The target is the archaeal replication protein RepA.

Target sequence: MRYRSVEKDIVEIKEDDKRVSIVGTVVRKNTTKYSMIVDDGTGEIEVYTDTLFDIGNLVRVIGRIFKDDTSRLSINAEIVQDFSGFDVALYQKVRIMEGKL

Starting minibinder sequence: NSEEKFKKMSPAQKEEYKKEFQEILESIFKNNPGLKKAFEASKGSKEEMVEVLGEILPMKEEGLEVVAMLLLQ

Backbone model:
């Protein structure tokens, strides 16, 4: 059976979602832990990944939800897609168009 | 789900949304002819178009599915 991710705003993520898809901006990275913090305007979440992207990069993250040592929800990334260089004004238009749905 | 959202749109809403989204795509393709070529090749299938649009746009999959349905009609 193929396991589908649940597309969510970060603020909506719950422990029982299991696998999620988010889109947001990298606001912090930790090269020792191989993690980055992604902010989508509704919240922040820590994403564990083999490939760290630079602060300011727009990314899509698909991965599994888990609780870390502090009982906070985090994502163990299976796919990270980089939208670096995507025009900020166009991104805002895409957000507006998505909101109309 | 994407199918319910698509069905709830009136014909006028679908046409207006499609036109606005085509303008966004044209802006992206202006500097990215390889992406335009991939998009044109994807017009044979909703699933293929969703995959290509997902490479182009920082947008959730449900939204990409609605856009693909609009662009293919």
């Amino acid at each position: 059976m193929r396991y589908r991710s649940v597309e969510k705003d970060i603020v909506e993520i719950k422990e029982d979602d299991k696998r999620v898809s988010i889109v947001g901006t990298v606001v912090r990275k930790n090269t020792t832990k191989y993690s980055m913090i992604v902010d989508d305007g509704t919240g922040e979440i820590e994403v564990y990944t083999d490939t760290l992207f630079d602060i300011g990069n727009l990314v899509r993250v698909i991965g599994r939800i888990f609780k870390d040592d502090t009982s906070r929800l985090s994502i163990n990334a299976e796919i990270v897609q980089d939208f670096s260089g995507f025009d900020v004004a166009l991104y805002q238009k895409v957000r507006i168009m998505e909101g109309k749905l | 789900n994407s199918e319910e959202k698509f069905k709830k749109m009136s014909p006028a809403q679908k046409e207006e949304y499609k036109k606005e989204f085509q303008e966004i795509l044209e802006s992206i393709f202006k500097n990215n002819p390889g992406l335009k070529k991939a998009f044109e090749a994807s017009k044979g299938s909703k699933e293929e178009m969703v995959e290509v649009l997902g490479e182009i746009l920082p947008m959730k999959e449900e939204g990409l599915e609605v856009v693909a349905m609009l662009l293919l009609q």

All structures and outcomes here are computed rather than measured, so treat them as plausible but untested predictions.

## Variant 1

Q: What does Glu61→Lys/Val66→Lys, in the binder's fifth helix, do?

A: Predicted affinity rises, and this variant becomes the baseline. Position 61 keeps its backbone hydrogen bond to target Glu7 but no longer sets a negative charge beside it, which probably relieves repulsion, although the lysine sits near target Arg4. Lys66 rests against target Leu101, as the valine does, and adds a hydrogen bond to its backbone. Either swap could supply the gain.

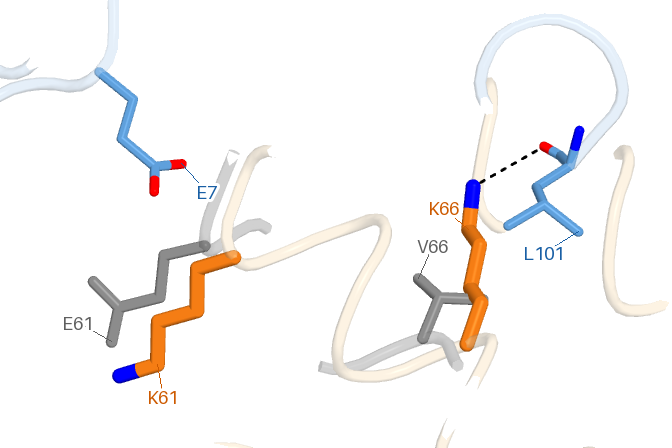
Glu61→Lys/Val66→Lys near target Glu7 and Leu101, with old side chains gray, new ones orange and target residues blue. Dashes in these pictures mark polar contacts in a single prediction; a bond that most other predictions lack is treated as absent in the text.

## Variant 2

Q: How does Tyr17→Glu/Lys66→Phe, in the second and fifth helices, fare?

A: The modelled interface deteriorates sharply, so the baseline stays. Tyr17 lies against target Met97 and Lys100, whereas glutamate offers only a salt bridge to Lys100. Phe66 still touches target Leu101 but lacks the hydrogen bond. The new charge pair apparently cannot make up for these losses.

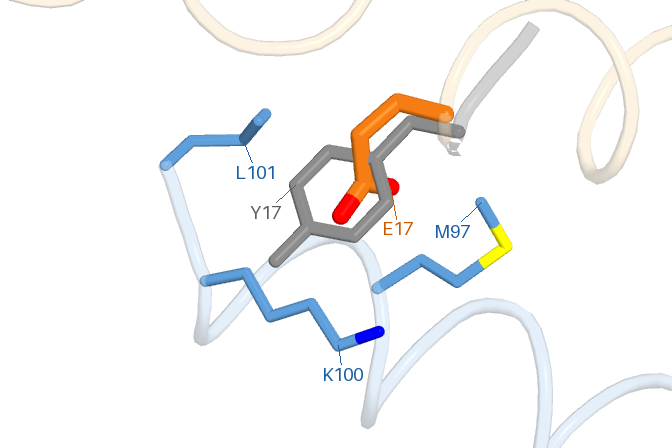
Tyr17→Glu with target Met97, Lys100 and Leu101.

## Variant 3

Q: What follows from Met59→Gln/Lys66→Leu, in the fifth helix and the loop before it?

A: The variant underperforms in silico and is dropped. Gln59 keeps methionine's contact with target Val94 but loses the packing against Glu98 and the backbone hydrogen bond to Arg60. Position 66 trades target Leu101 for Met97, and the binder shifts. A polar amide may suit the partly hydrophobic site around position 59 less well than methionine.

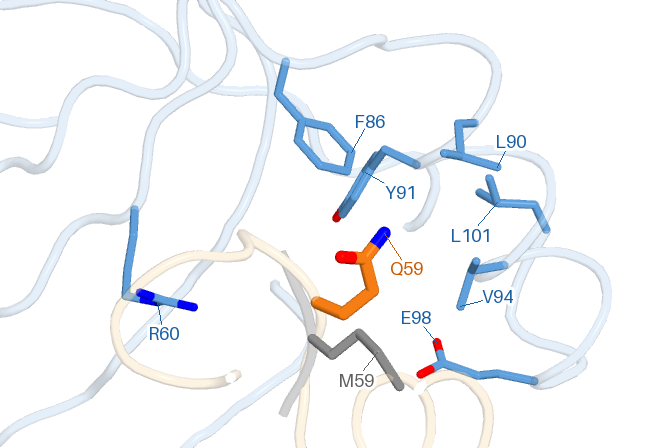
Met59→Gln with target residues including Arg60, Val94 and Glu98.

## Variant 4

Q: What about Leu57→Val/Val67→Phe, in the same loop and helix?

A: Predicted affinity falls steeply, and neither swap is kept. In the baseline, the Leu57 backbone hydrogen-bonds to target Arg60, while Val67 only grazes target Leu101. The variant cannot be placed reliably on the target. Beta-branched valine might distort the loop, or phenylalanine might crowd its neighbours.

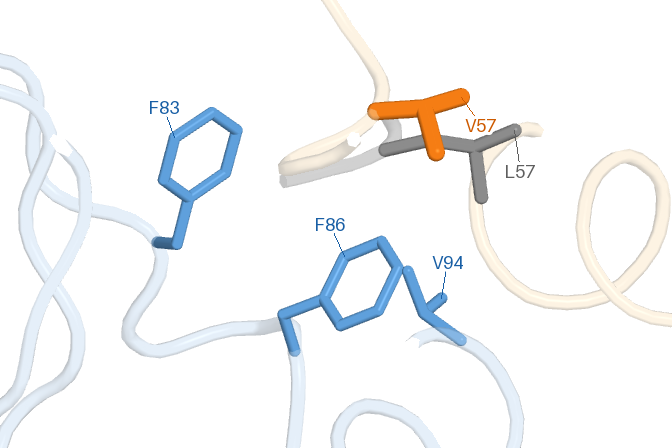
Leu57→Val with target Phe83, Phe86 and Val94.

## Variant 5

Q: How does the design respond to Ile28→Thr/Lys66→Arg, in the second and fifth helices?

A: The pair is predicted to be strongly deleterious and is discarded. Baseline Ile28 meets the ring of target Phe86, and Lys66 hydrogen-bonds to the backbone of target Leu101. Arginine preserves the charge, so suspicion falls on the smaller, more polar threonine, but with no dependable model of the complex, neither swap is cleared.

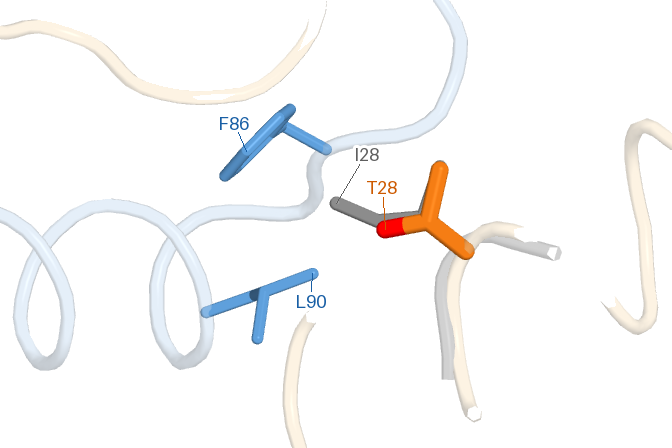
Ile28→Thr, laid onto the baseline pose, with target Phe86 and Leu90.

## Variant 6

Q: What happens with two loop swaps, Pro58→Asn/Lys60→His?

A: The modelled interaction gets much weaker, and the baseline stands. Binder Pro58 nestles among target Leu58, Phe83, Phe86, Tyr91 and Val94, a hydrophobic pocket that probably disfavors asparagine. Binder Lys60 touches target Glu7, forms a salt bridge with Asp9 and bonds through its backbone to Glu98, an acidic setting less suited to mostly neutral histidine. The variant's own contacts are uncertain.

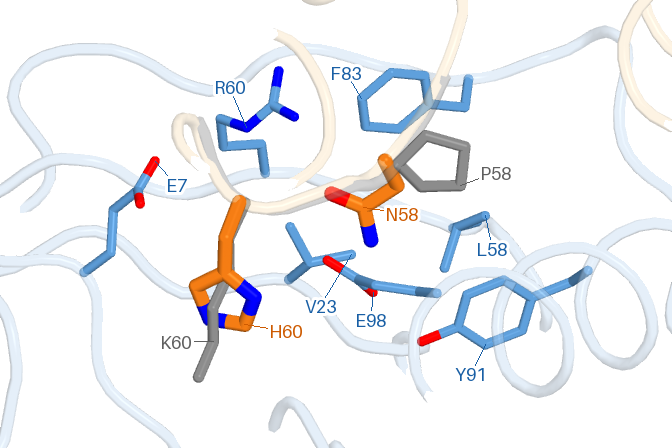
Pro58→Asn/Lys60→His, laid onto the baseline pose, with target residues including Glu7, Leu58, Phe83, Tyr91 and Glu98.

## Variant 7

Q: Where does Phe21→Met/Pro58→Glu, in the second helix and the loop, lead?

A: It underperforms badly in silico and is set aside. No convincing binding arrangement emerges. Glutamate would bring a charge into the proline's hydrophobic pocket, where shedding water is likely costly. Methionine also replaces a ring that lies against target Met97 and Leu101, which may add to the loss.

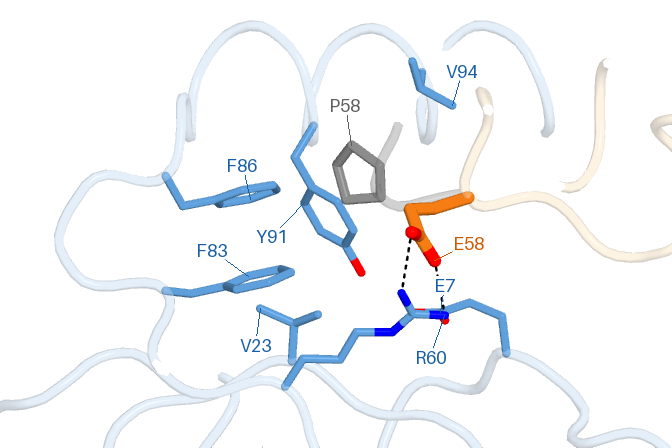
Pro58→Glu with target residues including Phe83, Phe86, Tyr91 and Val94.

## Variant 8

Q: What is the effect of Met59→Arg/Lys60→Leu, side by side in the loop?

A: Predicted affinity falls far below the baseline, which is retained. Arginine puts a charge where methionine contacts target Val94 and Glu98, while leucine removes the charge that pairs with target Asp9. The loop seems to need a hydrophobic residue followed by a positive one, although the variant's placement is too uncertain to confirm this.

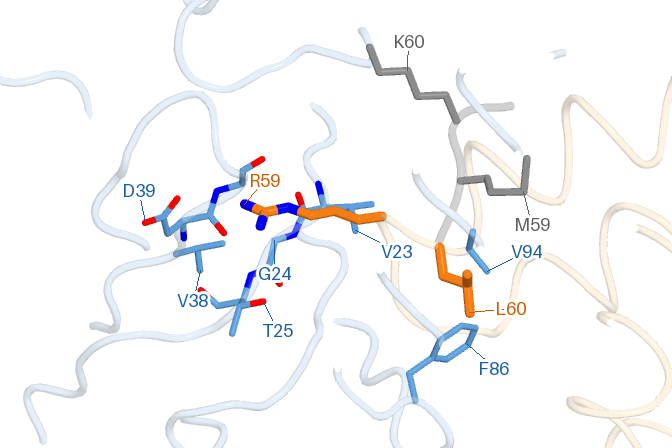
Met59→Arg/Lys60→Leu, laid onto the baseline pose, with target residues including Val23, Asp39, Asp40, Phe86 and Val94.

## Variant 9

Q: How does Phe6→Tyr/Glu55→Pro, in the first and fourth helices, compare?

A: The modelled interface deteriorates greatly, and both swaps are dropped. Baseline Phe6 only brushes target Leu101, while the Glu55 backbone hydrogen-bonds to target Gln81. Proline lacks an amide hydrogen and restricts the backbone, so it may disturb the helix leading into the loop. There is no trustworthy complex in which to check.

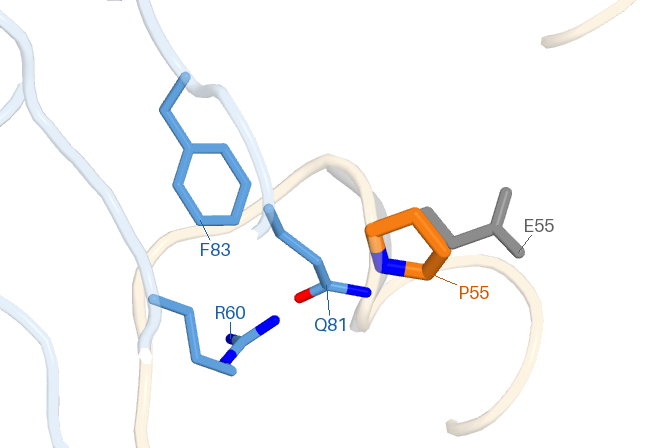
Glu55→Pro with target Arg60, Gln81 and Phe83.

## Variant 10

Q: What does Glu48→Ala/Gly54→Tyr do in the fourth helix?

A: The modelled interaction gets stronger, and both swaps join the baseline. Gly54 offers only backbone hydrogen bonds, to target Arg60 and Gln81. Tyrosine keeps the first, lays its side chain against that arginine and hydrogen-bonds to target Glu7 and Ser21. Position 48 has no consistent target contact before or after, so tyrosine is the likelier contributor, though alanine could help by stabilizing the helix.

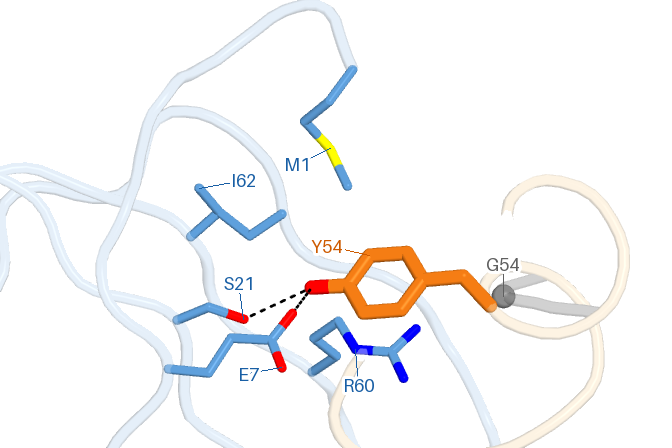
Gly54→Tyr with target Met1, Glu7, Ser21, Arg60 and Ile62.

## Variant 11

Q: What comes of Met9→Phe/Lys61→Leu, just after the first helix and in the fifth?

A: This combination is predicted to be highly deleterious, leaving the baseline unchanged. Met9 scarcely reaches target Lys100, and Lys61 bonds through its backbone to target Glu7. Leucine may be a poor neighbour for that acid, or phenylalanine too bulky, but the variant settles into no clear position and the contacts leave the cause open.

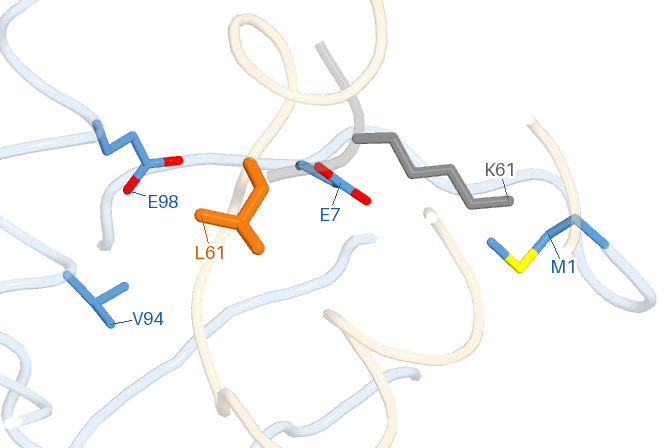
Lys61→Leu, laid onto the baseline pose, with target Met1, Glu7, Val94 and Glu98.

## Variant 12

Q: How do two tryptophans, Met9→Trp/Ile28→Trp, before and within the second helix, affect the design?

A: Predicted affinity falls, so neither is carried forward. Trp9 reaches target Leu101, and Trp28 extends isoleucine's contact with target Phe86 to Gly85 and Leu90. However, binder Lys5 and Lys66 lose their hydrogen bonds to the backbones of target Gly99 and Leu101, respectively. The added bulk may unsettle the hold on the target's C-terminal end.

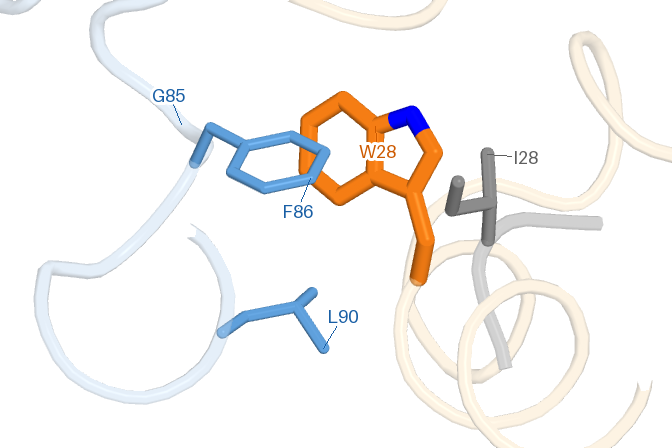
Ile28→Trp with target Gly85, Phe86 and Leu90.

## Variant 13

Q: What about Glu20→Tyr/Lys60→Ser, in the second helix and the loop before the fifth?

A: The modelled interaction gets far weaker, and the baseline remains. Tyr20 still meets target Met97 but gives up the salt bridge to Lys100. Ser60 adds a hydrogen bond to target Glu98 but no longer lies against Glu7, which also loses its bond to binder Tyr54. Each swap removes a charge complementary to its surroundings, a plausible reason for the decline.

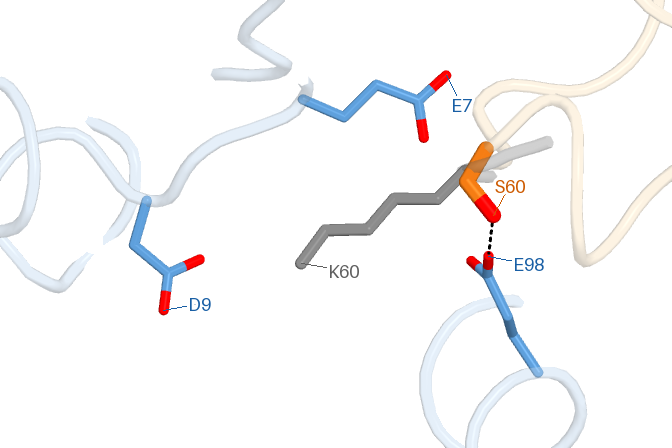
Lys60→Ser with target Glu7, Asp9 and Glu98.

## Variant 14

Q: How does Met9→Leu/Lys43→Leu, just after the first helix and in the third, turn out?

A: It outperforms the baseline in silico and replaces it. The direct contacts do not explain why: position 9 still only skims target Lys100, and position 43 still has no lasting target contact. Elsewhere, binder Glu20 moves its salt bridge from target Lys100 to Lys93, and binder Glu23 pairs with Lys93 too. Binder Phe21 takes over from Tyr17 against target Leu101, suggesting an indirect adjustment of the second helix.

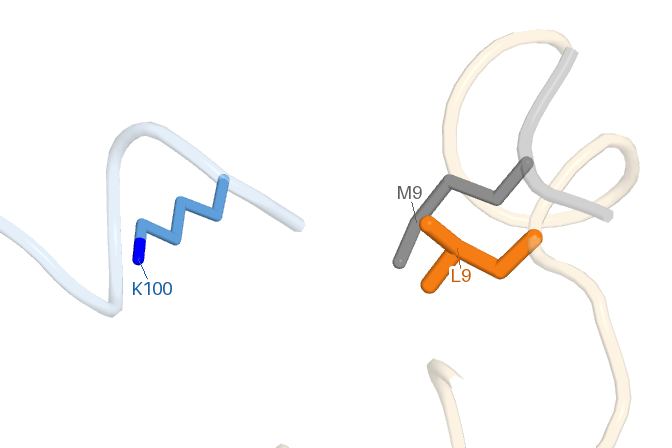
Met9→Leu with target Lys100.

## Variant 15

Q: What does Leu57→Lys/Met59→Trp do to the loop before the fifth helix?

A: The modelled interface deteriorates severely, and the variant is discarded. Both baseline residues hydrogen-bond through their backbones to target Arg60, and Met59 also fits against target Val94 and Glu98. A new charge or a large ring could deform this stretch, though no reliable complex shows how.

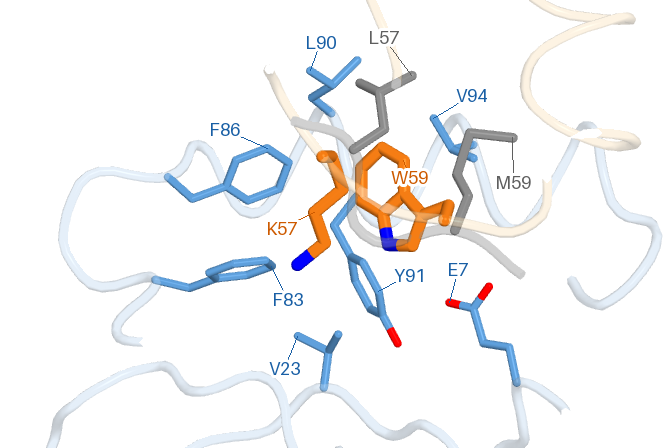
Leu57→Lys/Met59→Trp with target residues including Phe83, Phe86, Tyr91 and Val94.

## Variant 16

Q: What results from Pro58→Leu/Gly63→Trp, in that loop and the fifth helix?

A: Predicted affinity falls sharply, and the baseline holds. The variant has no well-defined position on the target. Leucine is hydrophobic, yet may lack the compact, rigid shape that seats proline among target Phe83, Phe86 and Tyr91. Alternatively, tryptophan may find no room at position 63, where glycine lightly touches target Leu101.

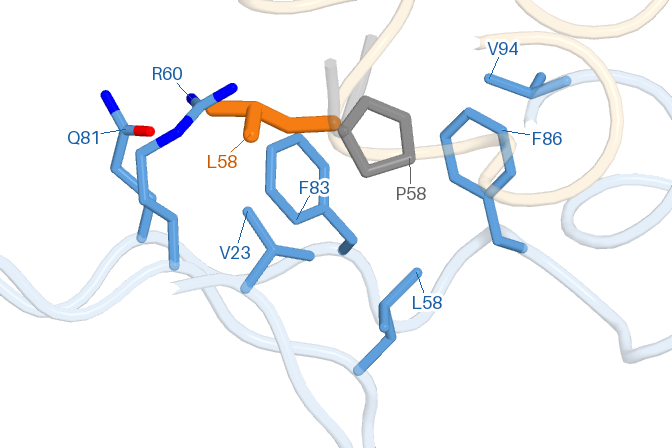
Pro58→Leu, laid onto the baseline pose, with target residues including Leu58, Phe83, Phe86 and Val94.

## What the predictions favor

The best design is variant 14, which carries Met9→Leu/Lys43→Leu/Glu48→Ala/Gly54→Tyr/Glu61→Lys/Val66→Lys. It far outperforms the starting design in silico, with a confidently modelled interface.

Final sequence: NSEEKFKKLSPAQKEEYKKEFQEILESIFKNNPGLKKAFEASLGSKEAMVEVLYEILPMKKEGLEKVAMLLLQ

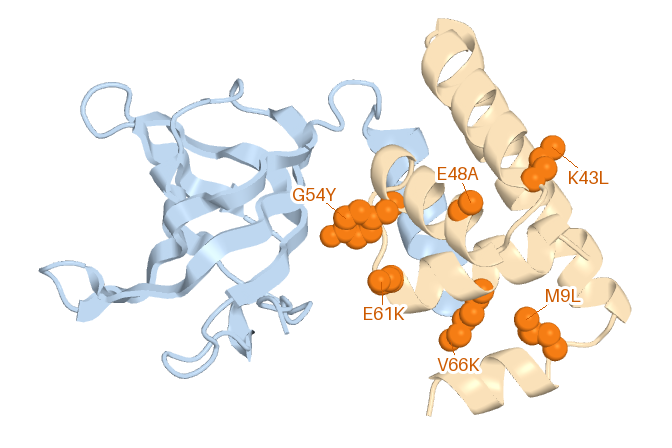
The final complex, with the target pale blue, the binder pale orange and side chains that differ from the start as orange spheres.

Because the swaps come in pairs, preferences at single positions are inferences. Above all, the predictions favor an intact binder loop from Leu57 to Lys60. Pro58 fills the target's aromatic pocket, Met59 covers target Val94, the backbone bonds to target Arg60, and Lys60 faces an acidic patch. On either side, they favor tyrosine at 54, which in the final design rests on target Arg60, Ile62 and Gln81, and lysine at 61, near target Glu7.

Along the second helix, the favored binder keeps aromatic Tyr17 and Phe21 against target Met97, acidic Glu20 and Glu23 beside target Lys93, and medium-sized hydrophobic Ile24 and Ile28 over target Phe86, Leu90 and Val94. Binder Lys5, Phe6 and Lys66 hold the target's C-terminal end.

The predictions argue against polar or charged replacements at 58 and 59, loss of the positive charge at 60, proline at 55, and bulky rings that gain contact at the expense of existing hydrogen bonds.